User: The target is a glycosyltransferase from Acetobacteraceae: MDNGETRRARKNGMITSLMTPGLHTFSDDGQVAQTAYSAAVVMPSVLRPSIGHALQSVFRQRDTGPVHILIGVDCSAASADALDTIRAACALRPSGWVVQVLWPGYSTSERHGGLGRACDGGVLRCVLSHLANAAHVAYLDDDNWWDPRHLASLLTACEGHD

The starting minibinder is: GKKSSREIFREAKRRAREYAKNKNYTPESAEEIIRILEKLAKDADEILDIFLIILKDYKNNPEFFFDAVDRLLDFFEENYPFFQ

Computed backbone of the complex, before any changes:
């Protein structure tokens, strides 16, 4: 590989530091399991620097079984570095869990001026909740994190409620 | 086209239900549903673009695809105004 020519081709062919629009999946086999997960966690995100800590707190949940984690990126320009941060946090992903990161290539909130169901990532939250392969969906903002029993406590509380 | 967005959406839903009823869970049947929904793209809002991103990712997991299609079409019908 001739690094000089590769550098030019890479510069000419690179999309400028943005993640590729689409769905990025981090799992054992690159897929979502057909059997239901014990819970899902939906994280609408503007990719605050705390996203890795938020995600790691989900990986540290105890007594929950496998979890379907869905991150909805509500940014007009989503950094490839932020995806690298998520990828790095996935070093702690338990076997059998899946993380999916969706960036449509634009901000749904900005498109709708923050009104109606688009407000604060509400469109992504709703779509991702319907994508989730679990009966119970919990929400976590990218600037928060959970103690190790948070999800198990929520699931126990939900058993007595519809 | 000649068909309204509502007619195209109803066709996609009917075809997806027919494939599911016959257990025709193949990448080819999933791709047909995607192609029908792509005809909506000329009138598309960003929510339909999100739909299509998700569905294209799942076409090679067809049993999950058709389960996901049913859920996403119901959400879309209830919450997306171009079906009204």

Where do they meet?

Reply: The binder's third and fourth helices lie against a largely hydrophobic patch, including target helix residues Val127 and Leu131 and strand residues Leu23 and Leu102, bordered by loops. The structures and binding effects described here are computed, and none is measured.

User: What does swapping Tyr58 to Phe, in the binder's third helix, do?

Reply: It is predicted to destabilize the complex. Tyr58 hydrogen-bonds to target Gln100 through a hydroxyl that Phe lacks. That loss may matter, but the variant has no reliable pose to confirm it.

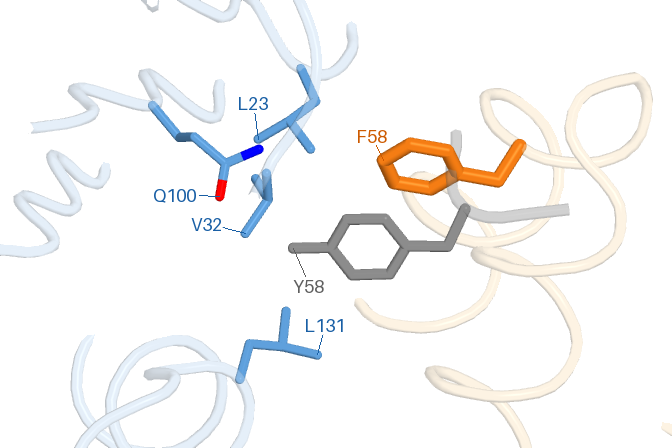
Tyr58 to Phe near target Leu23 and Gln100, with the old side chain gray, the new one orange and target residues blue. In every panel, a dashed line is a polar contact in that particular model; some don't hold up in repeat predictions, and the text doesn't count them.

User: And Glu46 to Tyr, in the same helix?

Reply: It performs about the same in silico, so Glu stays. Glu46 lies against target Tyr106, Thr108, Arg111 and His112, hydrogen-bonding to the histidine. The ring instead meets His112 and Val123, while binder Ile47 loses target Val127. The gains and losses seem to cancel.

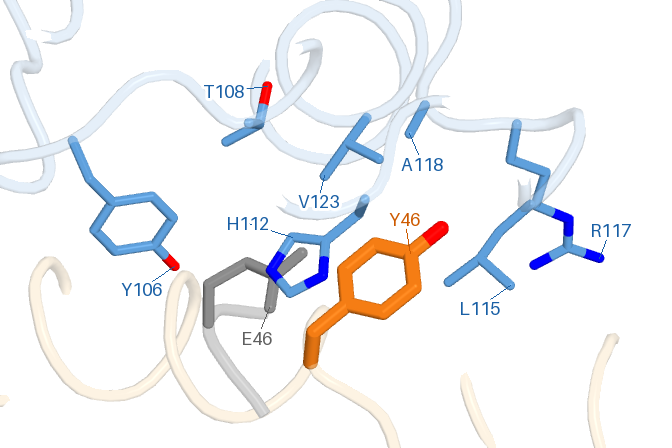
Glu46 to Tyr near target Tyr106, His112 and Val123.

User: What about Asp45 to Glu, in the preceding loop?

Reply: This is a poorer predicted binder. Asp45 has no lasting contact with the target, and the variant's placement is uncertain, so contacts don't explain the cost of a longer acid.

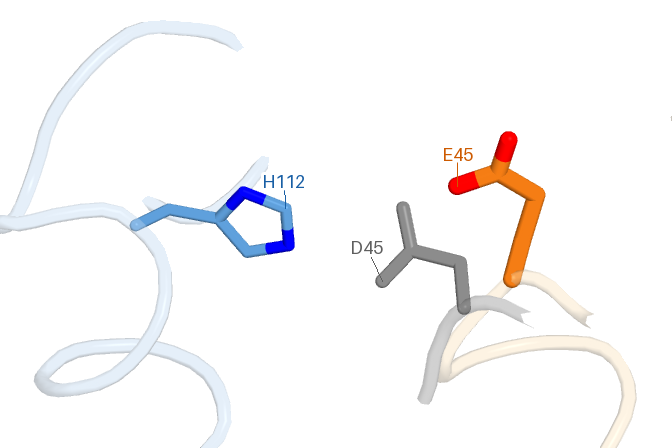
Asp45 to Glu near target His112, with the variant laid onto the earlier pose.

User: Suppose Asp45 to Thr, Glu46 to Leu, Asn61 to Leu and Arg71 to Phe come together?

Reply: The variant underperforms in silico, with no dependable pose. Leucines cannot make the side-chain hydrogen bonds from Glu46 to target His112, or from loop residue Asn61 to target Gln34 and the Val32 backbone. Arg71, in the fourth helix, only grazes the target here. No single swap can be blamed.

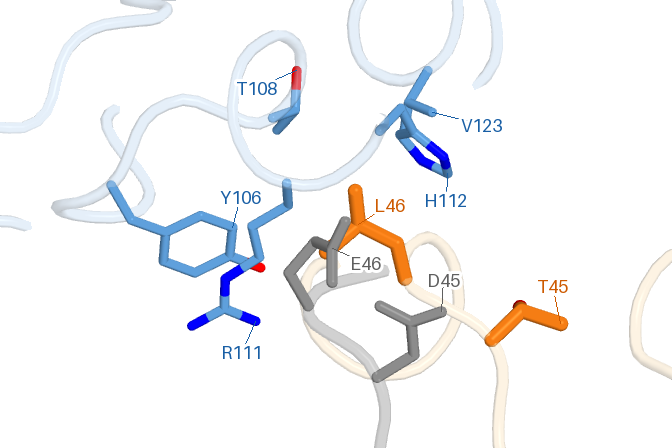
Glu46 to Leu and Asp45 to Thr near target Tyr106, Arg111 and His112.

User: How does Tyr58 to Val fare?

Reply: Predicted binding is essentially unchanged, and Tyr stays. Val gives up the bond to target Gln100 and rests on Leu23. Other contacts rearrange, including a new salt bridge from binder Asp45 to target Arg117, which may compensate. So the missing hydroxyl alone cannot explain the Phe result.

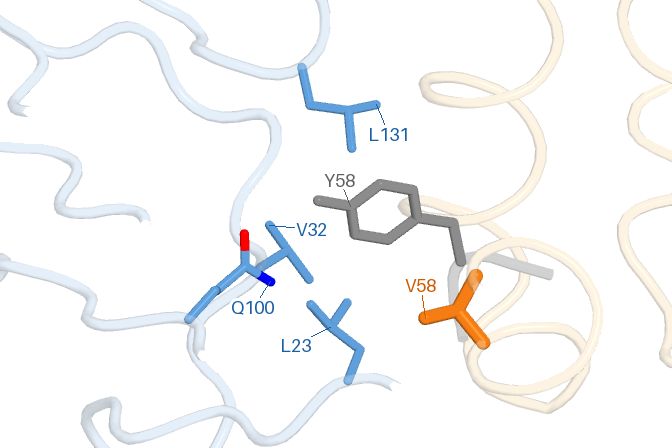
Tyr58 to Val near target Leu23 and Gln100.

User: And Glu46 to Val?

Reply: It is predicted to stabilize the complex and becomes the running best. Val keeps contact with target Tyr106, Thr108 and Arg111 but leaves His112, while binder Asp49 gains a hydrogen bond to Tyr106. A compact nonpolar group may fit this loop better than either the acid or the large ring.

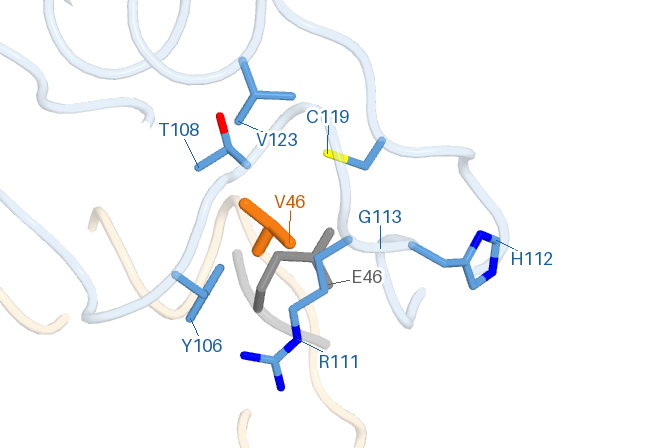
Glu46 to Val near target Tyr106, Thr108 and Arg111.

User: With Val46 in place, what does Arg71 to Leu do?

Reply: It gives a poorer predicted binder. In the running best, Arg71 hydrogen-bonds to the backbone of target His130 and Ala132. With Leu, only a backbone bond to His130 remains. Arginine's long reach and hydrogen-bond donors probably suit the carbonyls at this helix end.

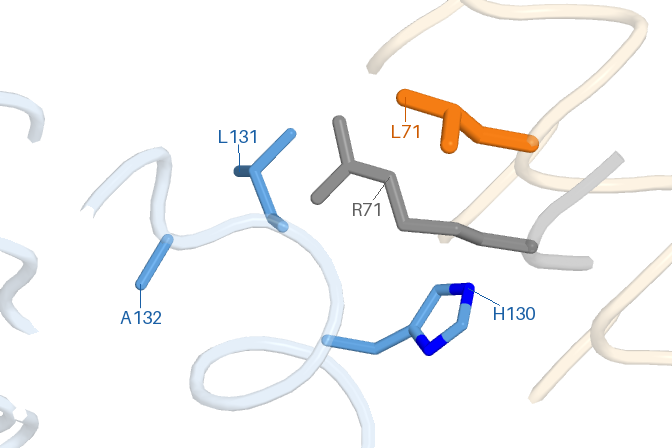
Arg71 to Leu near target His130, Leu131 and Ala132.

User: What about Ile54 to Glu, in the third helix?

Reply: It is predicted to destabilize the complex severely. Ile54 nestles among target Leu23, Leu102 and Leu131, and the variant finds no convincing pose. Burying a charge among leucines, away from water, is the likely penalty.

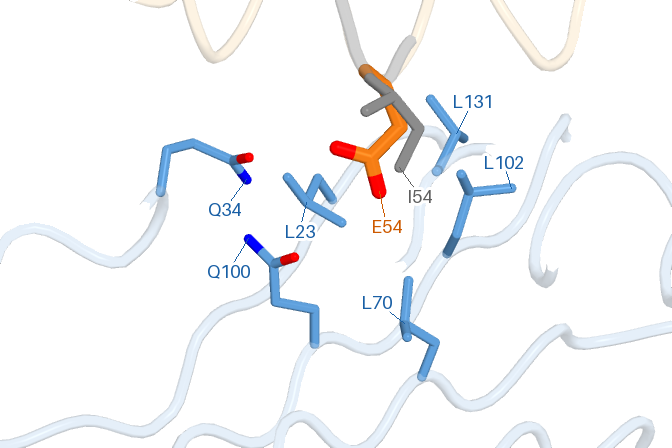
Ile54 to Glu near target Leu23, Leu102 and Leu131.

User: And Asp45 to Glu, now alongside Val46?

Reply: It underperforms the running best in silico. Where Asp makes no stable contact, Glu touches target Gly114 and Leu115 and hydrogen-bonds to their backbone. Those additions don't explain the decline, and they show that extra contacts need not help.

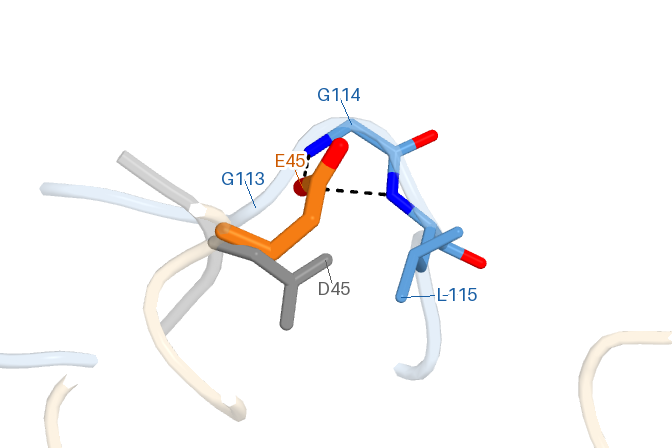
Asp45 to Glu near target Gly114 and Leu115.

User: What if Ile47, in the third helix, goes to Val?

Reply: The swap is neutral in silico and is not kept. Ile touches target Val127, whereas the shorter Val touches Val123. One hydrophobic contact apparently substitutes for the other.

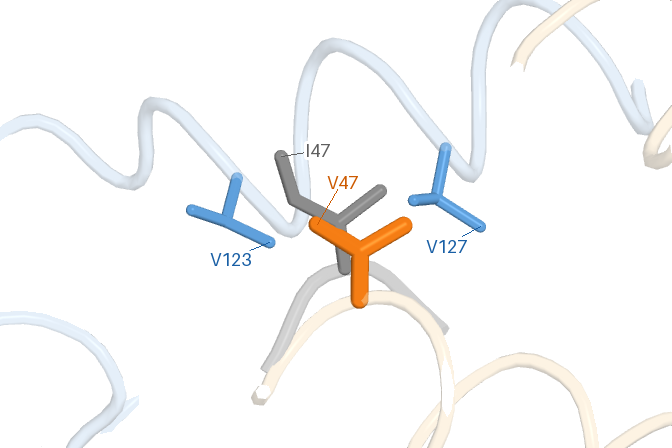
Ile47 to Val near target Val123 and Val127.

User: How about Ile50 to His, Ile53 to Gln, Ile54 to Leu and Phe64 to Met together?

Reply: That is a far poorer predicted binder, without a trustworthy pose. The isoleucines all meet target Leu102, with Ile50 also on Val127, Ile53 on Gly22 and Pro104, and Ile54 on Leu23 and Leu131. Phe64 only skims the target. Polar groups in this greasy core are a plausible cause, though no swap is isolated.

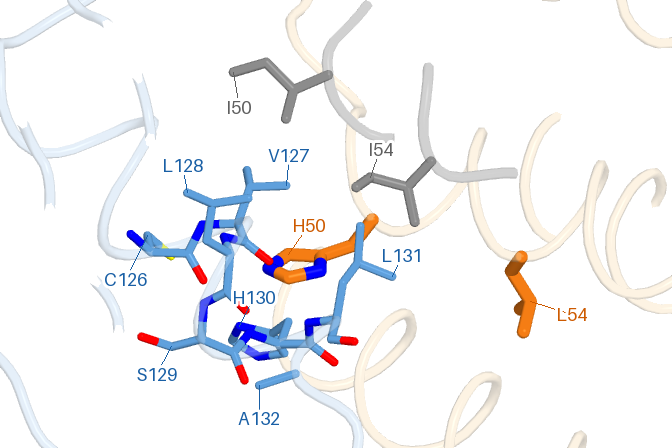
Ile50 to His and Ile54 to Leu near target Val127 and Leu131, with the variant laid onto the earlier pose.

User: And Arg71 to Gln?

Reply: This is predicted to destabilize the complex. The bonds to the backbone of target His130 and Ala132 vanish, and Gln just brushes His130, although binder Ile47 picks up target Val123. Taken with the Leu result, this suggests that position 71 needs reach as well as polarity.

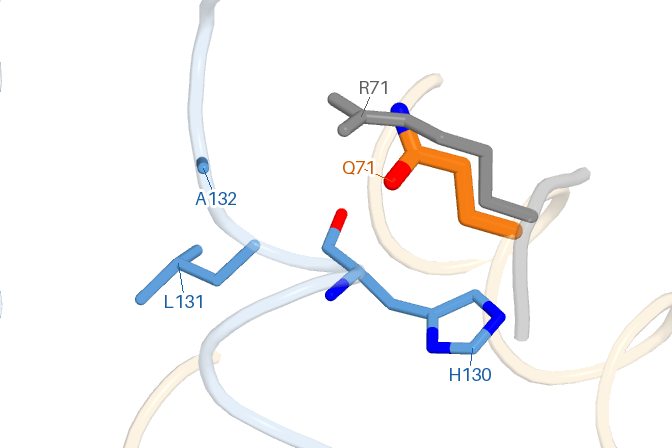
Arg71 to Gln near target His130 and Ala132.

User: What does Phe64 to Gln do, in the fourth helix?

Reply: It outperforms the running best by a wide margin in silico and replaces it. Phe hardly reaches target Ala33, Gln34 and Asn133, while Gln sits against Val32 and hydrogen-bonds to its backbone. Binder Asn61 also gains a bond to target Gln31, binder Tyr80 gains one to the target Leu115 backbone, and binder Ile47 meets target Gly116. An amide seems to suit this polar edge better than a loosely placed ring.

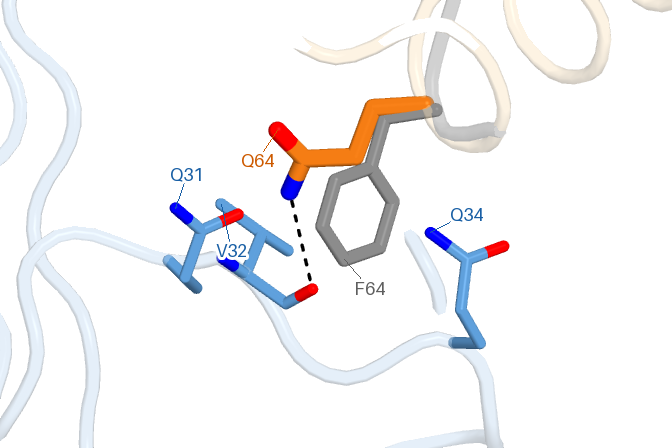
Phe64 to Gln near target Gln31, Val32 and Gln34, with the old binder laid onto the new pose.

User: From there, what about Phe51 to Ile, Ala68 to Ile, Asn79 to Ser and Gln84 to Asn?

Reply: Together they make a better predicted binder, the new running best. Ile68 reaches target Leu131, which Ala did not steadily touch, while Ile51 eases away from Val127, where Phe rested. Positions 79 and 84 remain off the interface. Binder Leu72 gains target His130 and Leu131, and binder Asn61 trades its bond to target Gln31 for contact with Val32. Fuller packing around Leu131 may be the benefit, but the credit belongs to the set.

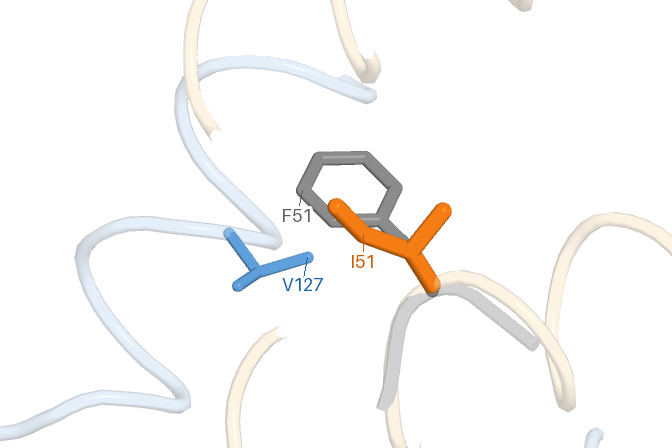
Phe51 to Ile near target Val127.

User: And Ile47 to Glu, Phe75 to Leu, Phe76 to Trp and Ser79 to Asn?

Reply: The combination underperforms in silico. Position 47 exchanges packing on target Leu115 and Val123 for a salt bridge with Arg111. Leu75 retains Phe's contacts with target Cys126, Val127 and His130, and positions 76 and 79 stay clear of the target. The binder shifts, and its Gln64 gains target Gln34, but its Val46 loses target Tyr106 and Thr108, and its Asp49 loses the Tyr106 bond. The new contacts may not repay those losses, though the swaps' effects cannot be separated.

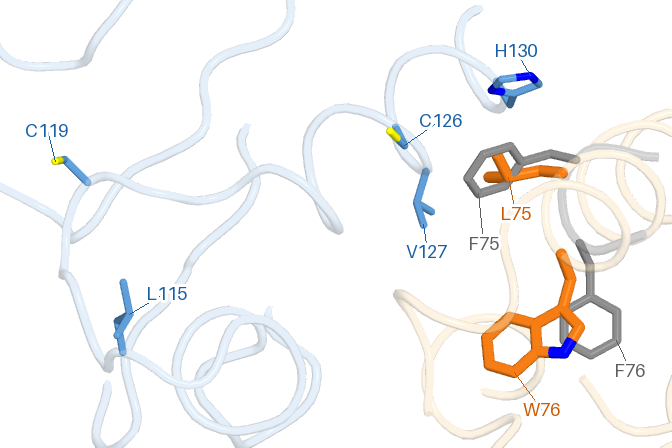
Phe75 to Leu and Phe76 to Trp near target Cys126, Val127 and His130.

User: Which design comes out best overall?

Reply: The one carrying Val46, Ile51, Gln64, Ile68, Ser79 and Asn84. It is a far better predicted binder than the start, with a confidently modelled interface: GKKSSREIFREAKRRAREYAKNKNYTPESAEEIIRILEKLAKDADVILDIILIILKDYKNNPEQFFDIVDRLLDFFEESYPFFN

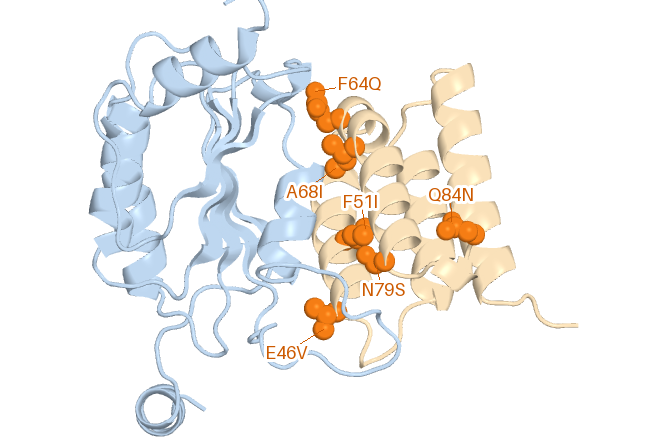
The final complex, with the target pale blue, the binder pale orange and side chains that differ from the start as orange spheres.

User: So what does this target want from a binder?

Reply: The predictions favor a hydrophobic core, with binder Ile47, Ile50, Ile53, Ile54, Ile68, Leu72 and Phe75 covering the patch around target Leu102, Val123, Val127 and Leu131. Beside target Tyr106, they favor compact Val46, with Asp49 supplying a hydrogen bond. At the rim they favor polar groups that reach the target backbone: Gln64 by Val32, and Arg71 at His130 to Ala132. Binder position 58 accepts Tyr or Val, and 47 accepts Ile or Val.

They disfavor a charge at binder position 54, Glu at 45, Phe at 58 or 64, and Leu or Gln at 71. Polar swaps at 47, 50 and 53 also look risky, though that evidence comes only from combinations.